# Designing a minibinder against YneP, a putative acyl-CoA thioesterase

A histidine marks the middle of this site. It sits on a helix of YneP, a putative acyl-CoA thioesterase from Bacillota, where a binder can approach both its ring and its backbone. On one side lie loops carrying an aspartate and a tyrosine. On the other, a β-strand rich in isoleucine offers its backbone for pairing. All structures and binding outcomes here are computed estimates, and only experiments could confirm them.

Target, YneP: MHVSKKEIEVRYAETDQMGIVYHANYLVWMEVGRTALIKDLGFLYSDMEKKGVLSPVVDINISYKKPLHYGETAVVHTWIEDYNGFKTVYGYHIYNPAGELSIKATSSHICVDKESFKPIQFRKAFPDWHTAYEKAKK

Starting binder, 82 residues: MTPDERRIAELVREFARYGVRVTATKDGEEWRALIYDELPASGGRLDLLGAPNARLEFPDAETAIRVLEQILADVRAWDAAQ

Modelled complex:
Amino acid sequence: MHVSKKEIEVRYAETDQMGIVYHANYLVWMEVGRTALIKDLGFLYSDMEKKGVLSPVVDINISYKKPLHYGETAVVHTWIEDYNGFKTVYGYHIYNPAGELSIKATSSHICVDKESFKPIQFRKAFPDWHTAYEKAKK
Amino acid sequence: MTPDERRIAELVREFARYGVRVTATKDGEEWRALIYDELPASGGRLDLLGAPNARLEFPDAETAIRVLEQILADVRAWDAAQ
Repeated sequence: MHVSKKEIEVRYAETDQMGIVYHANYLVWMEVGRTALIKDLGFLYSDMEKKGVLSPVVDINISYKKPLHYGETAVVHTWIEDYNGFKTVYGYHIYNPAGELSIKATSSHICVDKESFKPIQFRKAFPDWHTAYEKAKK
Repeated sequence: MTPDERRIAELVREFARYGVRVTATKDGEEWRALIYDELPASGGRLDLLGAPNARLEFPDAETAIRVLEQILADVRAWDAAQ
């Protein structure tokens, strides 16, 4: 299993009045983690989009554990939890500076044609990417 | 019903006014929220929730209230911008 690891320093603008990370920013950090994982495997989402393919999020599950605060450095771990050639499930752990779990999450994604929005068989459309995901998955 | 349970019930009702269905359940001190966007697909609304379907788990009522209030504020801001 390939695990991408990304350090993110919590910015003042990413926190609420109490200095705790605002919920929407965890979603952004998960996207940062996915992008890093995909790049590690030799691919770019932007190249998929140039070929007329989008990858929408189908569902998301988030377990909130310990809060993260302004000035802390978080570590985002991202991996492929499950992959079947059509649908990808990414797994995420976000750790605080003490190495404690702050966020545990999954997100599920499919690919669609940009014009018709009909589902696409990822393994057929992106065979090299498919091979990399089969090798990298949990 | 505790004050936290009343507040969460109020938040659920507020979400419904914007076409967002929230089912909140308690299990000991932990809370779970299932969130569905009932309106026709909108890129803005989907971005706010990260997905048309979301399951959130919270260690306590304080965390649940804080996160749900933040999501509701984002939904209200989206609605006001329409």

The histidine is target His23, the loop residues are Asp16 and Tyr22, and the strand runs from Val58 to Tyr64. The starting binder lays its third strand along that strand: the backbones of Arg55 and Glu57 hydrogen-bond with those of target Ile60, Ile62 and Tyr64. Its second helix covers His23 with Val67, Gln70, Ile71 and Asp74. Each mutant below is compared with the running best, the design that later changes build on. Before reading each outcome, try to guess it from the heading.

## Ala51→Val

In terms of binding the target, Ala51→Val presumably makes the binder inferior to the running best, so the prediction counts against it and the starting design stays. Ala51 lies in the loop before the binder's third strand, where its small methyl group nestles against target Val57, Asp59 and Ile60. Val51 keeps none of these contacts steadily. Valine is greasy too, so the likelier problem is its extra bulk.

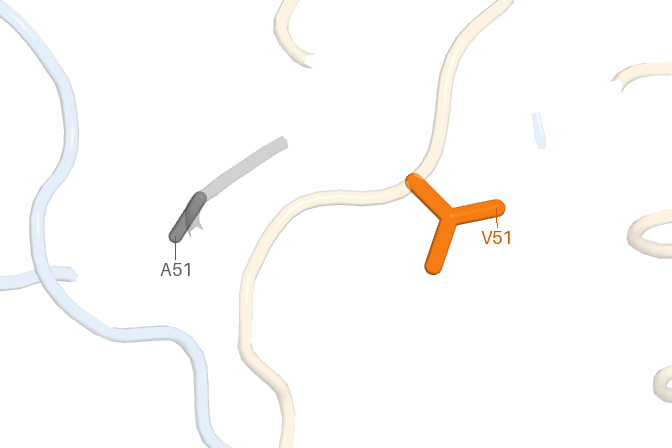
Close-up of Ala51→Val, old side chain gray and new one orange, the old binder laid onto the new pose; no target residue (blue) is close enough to be drawn. Each close-up shows one of several predicted models, with close polar atoms joined by dashes; some don't hold up in repeat predictions, and the text doesn't count them.

## Asn53→Gln + Ala54→Lys + Arg55→Ala + Gln70→Leu

Introducing Asn53→Gln + Ala54→Lys + Arg55→Ala + Gln70→Leu into the binder greatly decreases its predicted affinity for the target, and the mutant is dropped. Three changes fall on the pairing strand. The fourth is on the helix, where the side chain of Gln70 hydrogen-bonds to target Asp16 and to the backbone of His23. The model finds no trustworthy pose for this mutant, so there are no new contacts to compare. Leucine cannot form Gln70's hydrogen bonds, which may contribute, but the four changes cannot be separated.

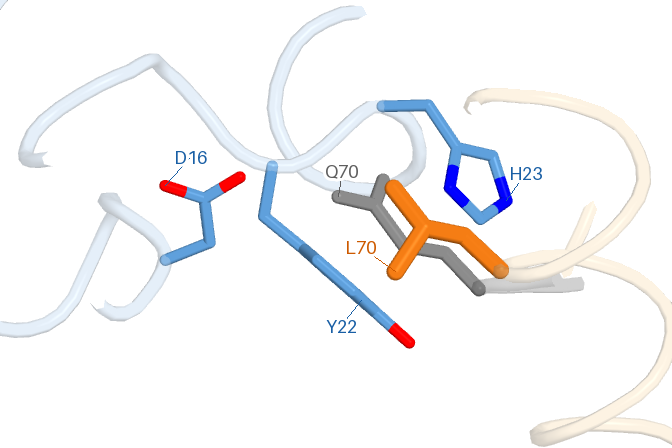
Close-up of Gln70→Leu with target Asp16, Tyr22 and His23.

## Glu57→Met + Asp74→Ala

In the Glu57→Met + Asp74→Ala mutant, recognition of the target is predicted to be intact, about level with the running best, which stays. Glu57, on the strand, loses its side-chain hydrogen bond to target Ser63, though Met57 still rests against that serine and keeps the backbone pairing. On the helix, Ala74 gives up Asp74's hydrogen bonds to Tyr22 and His23. Elsewhere, binder Leu56 now reaches His23 and Arg66 reaches Ile20. These new contacts may offset the lost ones.

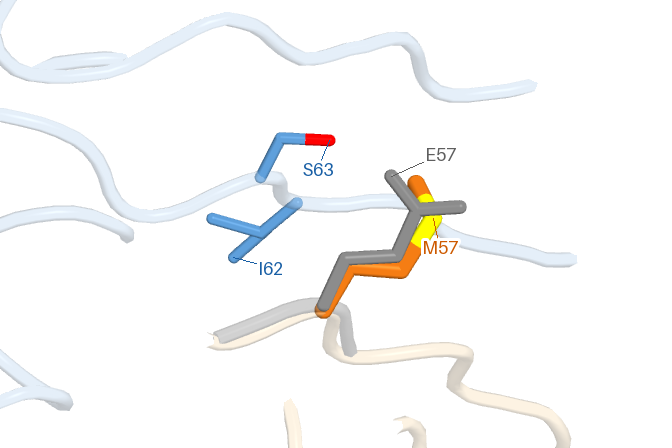
Close-up of Glu57→Met with target Ile62 and Ser63.

## Gly19→Arg + Asp47→Gly

In comparison to the running best, the binder carrying Gly19→Arg + Asp47→Gly shows a predicted gain in affinity for the target, and it becomes the new running best. The contacts explain little of this. Position 19 is in a loop away from the target, before and after the change. Asp47, in another loop, only grazes target Leu27, and Gly47 makes similarly faint contact with His23 and Leu27. Removing a charge beside greasy Leu27 may help, but neither change is tested alone.

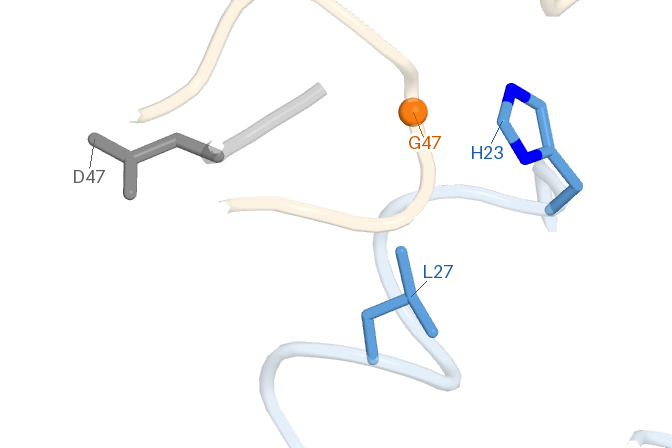
Close-up of Asp47→Gly with target His23 and Leu27, the old binder laid onto the new pose.

## Pro52→Leu + Arg55→Val

In terms of binding the target, Pro52→Leu + Arg55→Val presumably makes the binder far inferior to the running best, so both changes are discarded. Yet the modelled interface hardly moves. Val55 keeps Arg55's backbone hydrogen bonds with target Ile60 and Ile62, and still lies against Asn61. At the loop position before the strand, Leu52 loses only a faint contact with Val57 and keeps one with Val58. Nothing in these contacts accounts for so large a predicted drop.

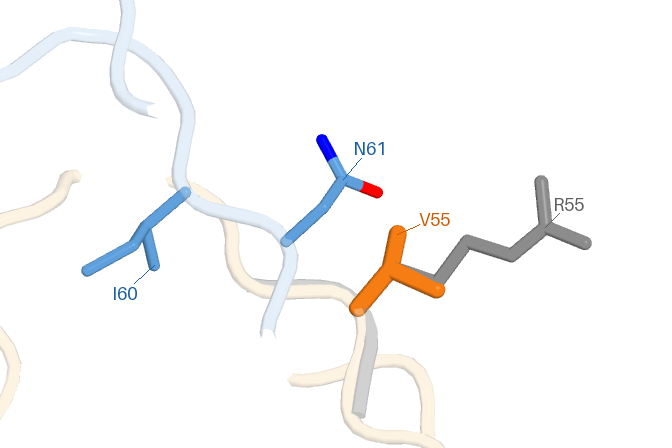
Close-up of Arg55→Val with target Ile60 and Asn61.

## Gly50→Ala + Ala73→Pro

Introducing Gly50→Ala + Ala73→Pro into the binder decreases its predicted affinity for the target, and the running best stays. Gly50, in the loop, trades a faint contact with target Val57 for an equally faint one with Leu27. Ala73 is on the second helix but does not touch the target, and neither does Pro73. The visible loss is nearby, where Gln70 no longer rests against His23. Proline tends to disrupt helices, so it may have disturbed this one, though the pair is not separated.

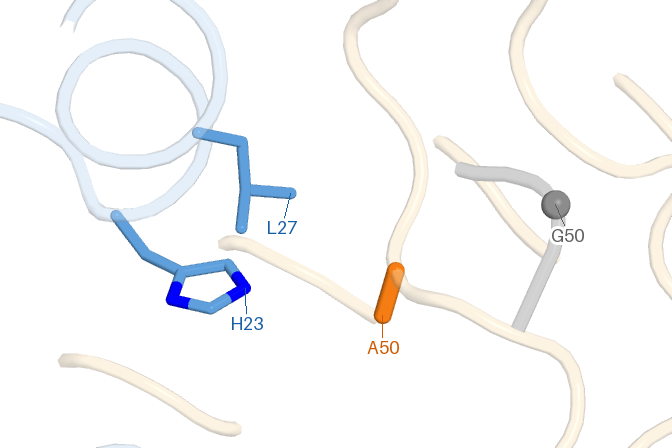
Close-up of Gly50→Ala with target His23 and Leu27, the old binder laid onto the new pose.

## Leu56→Ile

In the Leu56→Ile mutant, recognition of the target is predicted to be poorer, and leucine stays. Leu56, on the pairing strand, lies against target Ile62 and Tyr64. Ile56 keeps the tyrosine but loses the isoleucine. The two side chains are equally greasy and equal in size, so the difference probably lies in shape: isoleucine branches closer to the backbone and seems to fill this spot less well.

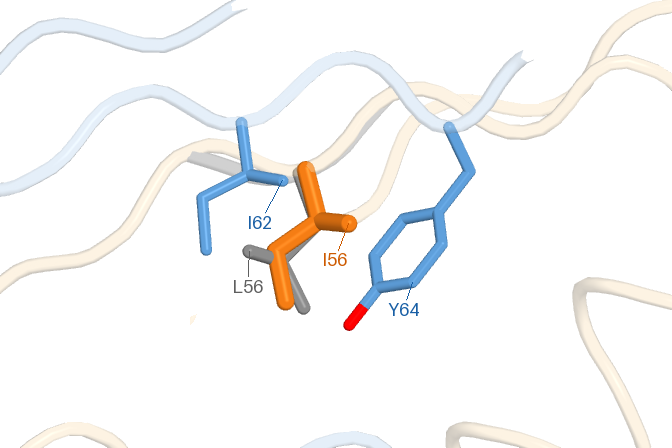
Close-up of Leu56→Ile with target Ile62 and Tyr64.

## Glu57→Ala

In comparison to the running best, the binder carrying Glu57→Ala shows no real change in predicted affinity for the target, and the running best is kept. Ala57 cannot make Glu57's side-chain hydrogen bond to target Ser63. It still touches that serine, and its backbone still pairs with Ile62 and Tyr64. The side-chain hydrogen bond therefore seems to add little by itself.

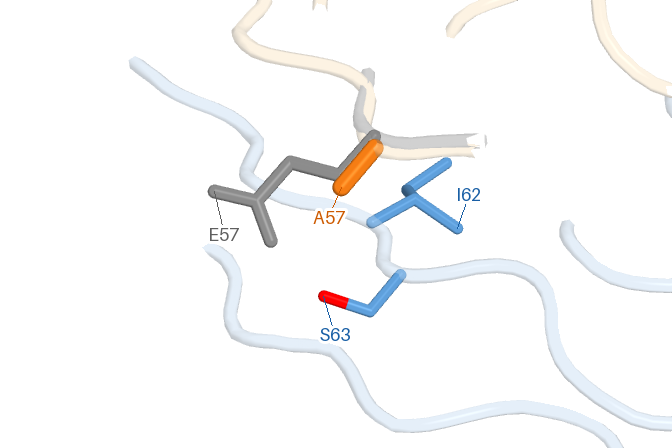
Close-up of Glu57→Ala with target Ile62 and Ser63.

## Arg55→Glu

In terms of binding the target, Arg55→Glu presumably makes the binder roughly on par with the running best, which stays. The change reverses the charge and removes the side chain's contact with target Asn61. The backbone hydrogen bonds with Ile60 and Ile62 remain. Asn61 is uncharged, which may be why the sign of the charge matters little here.

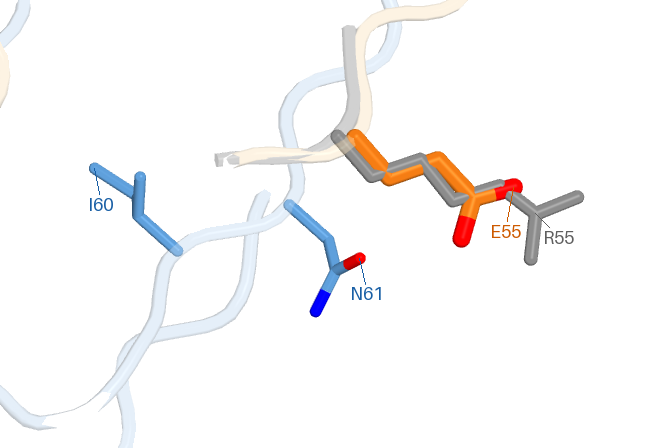
Close-up of Arg55→Glu with target Ile60 and Asn61.

## Arg55→Leu + Glu57→Leu

Introducing Arg55→Leu + Glu57→Leu into the binder greatly decreases its predicted affinity for the target, so the mutant is rejected. In the running best, both positions pair through their backbones, and Glu57 also hydrogen-bonds to target Ser63. With two leucines, the model gives no pose reliable enough to read contacts from. Swapping two charged side chains for greasy ones may suit this strand poorly, but the result does not show whether one leucine or the pair is to blame.

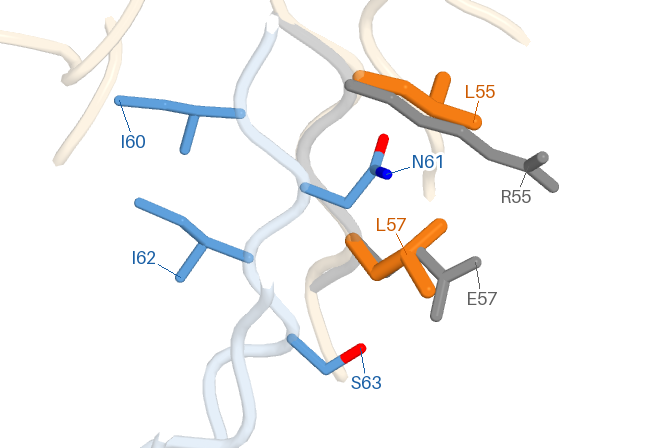
Close-up of Arg55→Leu and Glu57→Leu with target Ile60, Asn61, Ile62 and Ser63, the mutant laid onto the earlier design's pose.

## Leu49→Gly

In the Leu49→Gly mutant, recognition of the target is predicted to be better, and it becomes the new running best. Leu49, in the loop before the strand, barely meets target Leu27. Gly49 makes light contact with Leu27, Val57 and Ile60. Binder Arg66 also gains a contact with Ile20, while Asn53 loses its backbone hydrogen bond with Ile60 and Val67 its contact with His23. The smaller residue may let the loop settle closer to the target, although the contacts are mixed.

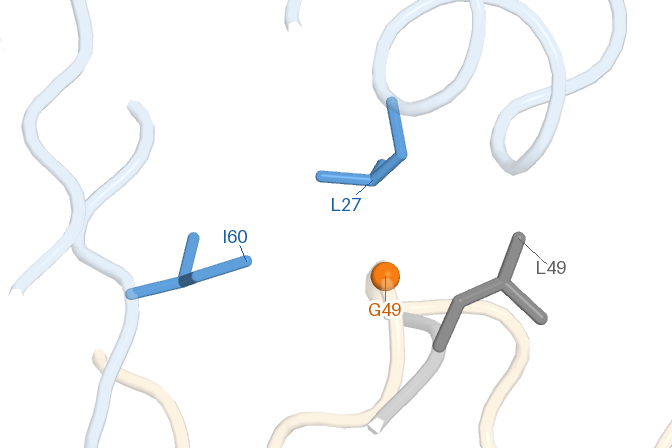
Close-up of Leu49→Gly with target Leu27 and Ile60.

## Arg32→Lys + Ile35→Val + Tyr36→Val + Val67→Ile

In comparison to the running best, the binder carrying Arg32→Lys + Ile35→Val + Tyr36→Val + Val67→Ile shows a predicted gain in affinity for the target, and all four changes are carried forward. Three lie on the binder's second strand, away from the target. The fourth is on the helix, where Val67 touches target Tyr64 and the larger Ile67 touches both Tyr64 and His23. That added greasy contact may help, but the gain belongs to the group.

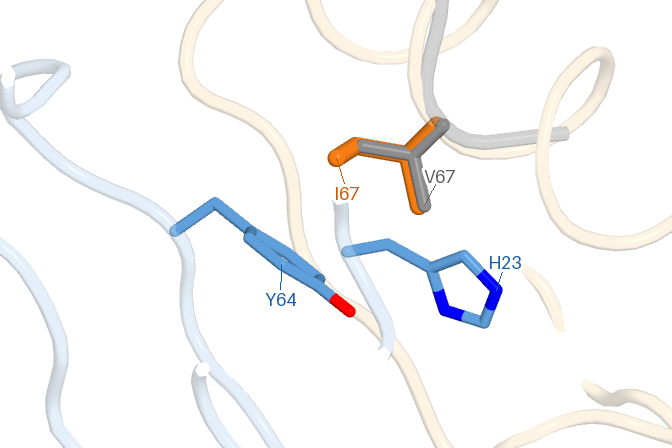
Close-up of Val67→Ile with target His23 and Tyr64.

## Ala54→Tyr

In terms of binding the target, Ala54→Tyr presumably makes the binder far inferior to the running best, and alanine stays. Ala54 sits on the pairing strand against target Ile60. Tyr54 still touches that isoleucine, and neighbouring Arg55 even gains a contact with Asn61. The listed contacts therefore do not show the harm. A plausible reason is size: a bulky aromatic ring may strain a place that suits a methyl group.

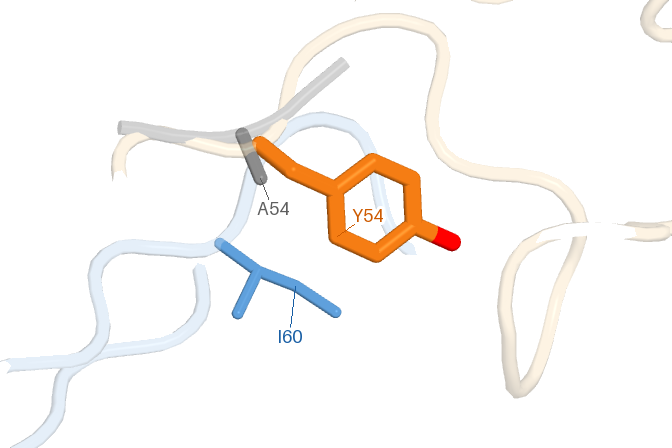
Close-up of Ala54→Tyr with target Ile60.

## Lys32→Arg + Gly47→Asp + Asn53→Lys + Gln70→Glu

Introducing Lys32→Arg + Gly47→Asp + Asn53→Lys + Gln70→Glu into the binder decreases its predicted affinity for the target, so none of the four is kept. Position 32 stays clear of the target. Asp47 gains a contact with target Ala24, and Lys53 one with Asp59 plus a backbone hydrogen bond with Ile60. The losses are on the helix: Glu70 no longer hydrogen-bonds to Asp16 or, through its backbone, to Tyr22, and Asp74 lets go of Tyr22. Glu70 now faces Asp16 with the same negative charge, a likely but unisolated cause.

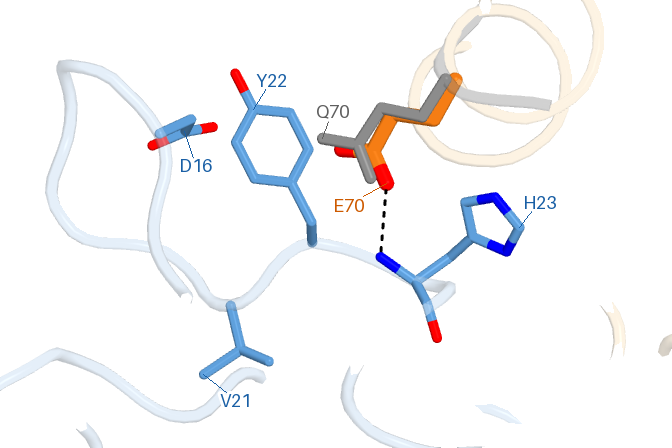
Close-up of Gln70→Glu with target Asp16, Val21, Tyr22 and His23.

## Arg55→Gln

In the Arg55→Gln mutant, recognition of the target is predicted to be about as good as before, and the running best does not change. Arg55 now meets the target only through backbone hydrogen bonds with Ile60 and Ile62, and Gln55 keeps both. Since the side chain makes no steady contact either way, its identity probably matters little among polar choices.

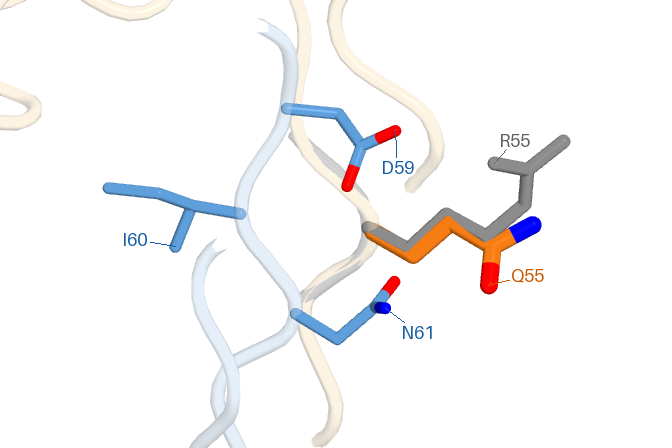
Close-up of Arg55→Gln with target Asp59, Ile60 and Asn61.

## Leu48→Tyr + Gln70→Asp

In comparison to the running best, the binder carrying Leu48→Tyr + Gln70→Asp shows a large predicted loss of affinity for the target, and it is set aside. On paper, Tyr48 looks attractive: from its loop it covers target His23, Leu27, Ile60 and Ile62 and hydrogen-bonds to Tyr64, where Leu48 only skims them. At the helix, Asp70 loses the side-chain hydrogen bonds to Asp16 and to the backbone of His23. Its negative charge beside Asp16 is probably unfavorable, but the bulky tyrosine cannot be ruled out.

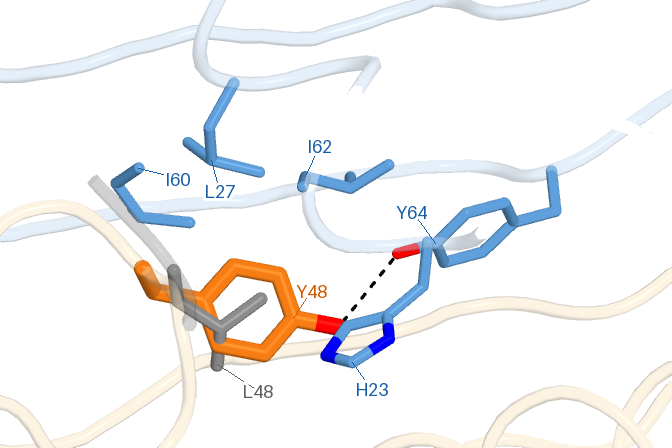
Close-up of Leu48→Tyr with target His23, Leu27, Ile60, Ile62 and Tyr64.

## Pro52→Arg + Pro59→Ala

In terms of binding the target, Pro52→Arg + Pro59→Ala presumably makes the binder about equal to the running best, which remains in place. Arg52 loses Pro52's faint contacts with target Val57 and Val58. Just past the strand, Pro59 rests against Tyr64. Ala59 gives that up, but its backbone hydrogen-bonds with that of Tyr64 and its side chain meets Lys65. The exchange may simply balance out.

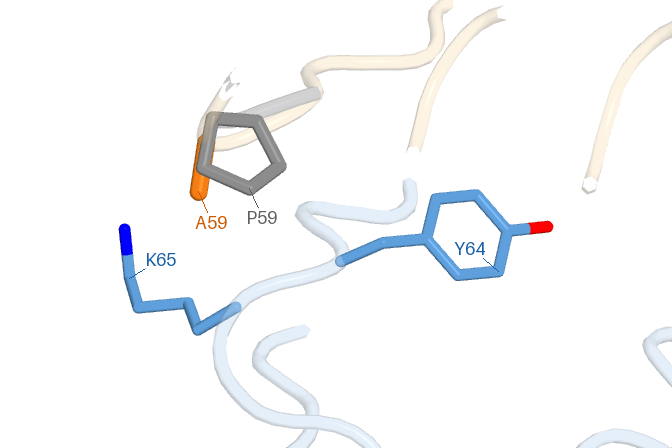
Close-up of Pro59→Ala with target Tyr64 and Lys65.

## Ile67→Val

Introducing Ile67→Val into the binder leaves its predicted affinity for the target about unchanged, so isoleucine stays. The shorter Val67 keeps target Tyr64 but loses His23. That contact seems to be worth little alone, so the earlier gain of the four-change group cannot be pinned on Ile67.

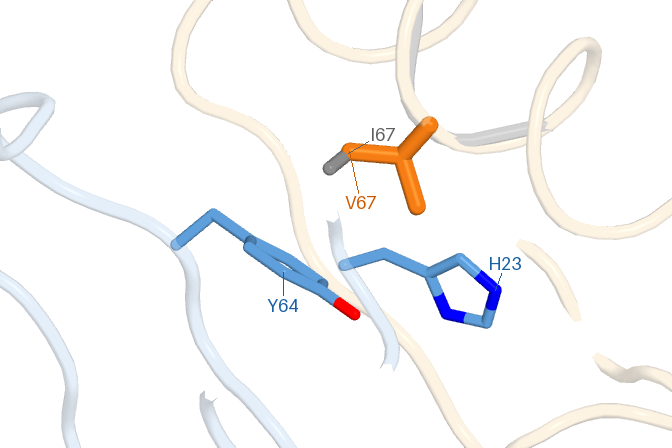
Close-up of Ile67→Val with target His23 and Tyr64.

## The best design

The overall best is the mutant that gained Lys32, Val35, Val36 and Ile67, on top of Arg19, Gly47 and Gly49 from before. It is predicted to bind far better than the starting design, with a confidently modelled interface.

Final binder: MTPDERRIAELVREFARYRVRVTATKDGEEWKALVVDELPASGGRLGLGGAPNARLEFPDAETAIRILEQILADVRAWDAAQ

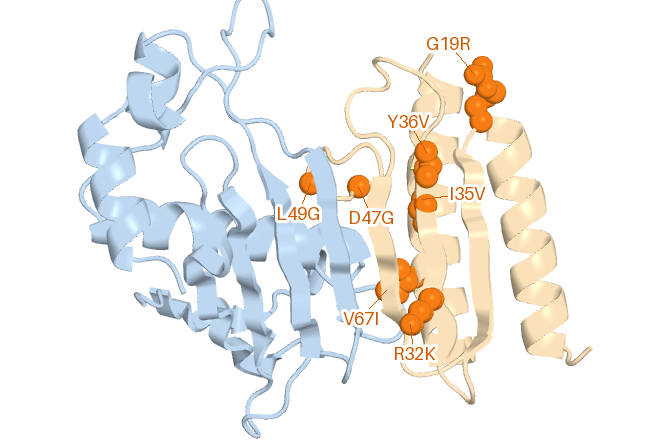
The whole final complex, target pale blue and binder pale orange, with the side chains that differ from the start as orange spheres.

## What this target wants from a binder

The predictions favor a strand that pairs with target Ile60, Ile62 and Tyr64 through the backbones of positions 55 and 57. Their side chains have some freedom: Glu and Gln match Arg at 55, and Ala matches Glu at 57. Greasy Val or Leu at 55 appears only in mutants that fall far behind, always alongside another change, so polar residues are the safer choice there.

Between and beside these positions, fit matters more. Position 56 favors leucine over isoleucine, against Ile62 and Tyr64. Positions 51 and 54 favor alanine: valine at 51 is predicted to hurt, and tyrosine at 54 to hurt badly. In the loop, glycine at 49 is favored on its own evidence. Glycine at 47 has only grouped support.

On the helix, position 70 favors glutamine, an uncharged side chain that can hydrogen-bond beside Asp16 and His23. Leu, Glu and Asp there all appear in losing mutants, though never alone. Near Asp16, added negative charge is best avoided. Position 67 accepts either valine or isoleucine, and proline at 73 looks risky.

Two cautions remain. More contacts do not guarantee a better prediction, as Tyr48 and Tyr54 show. And some gains came in groups that included changes far from the target, for reasons the contacts do not reveal.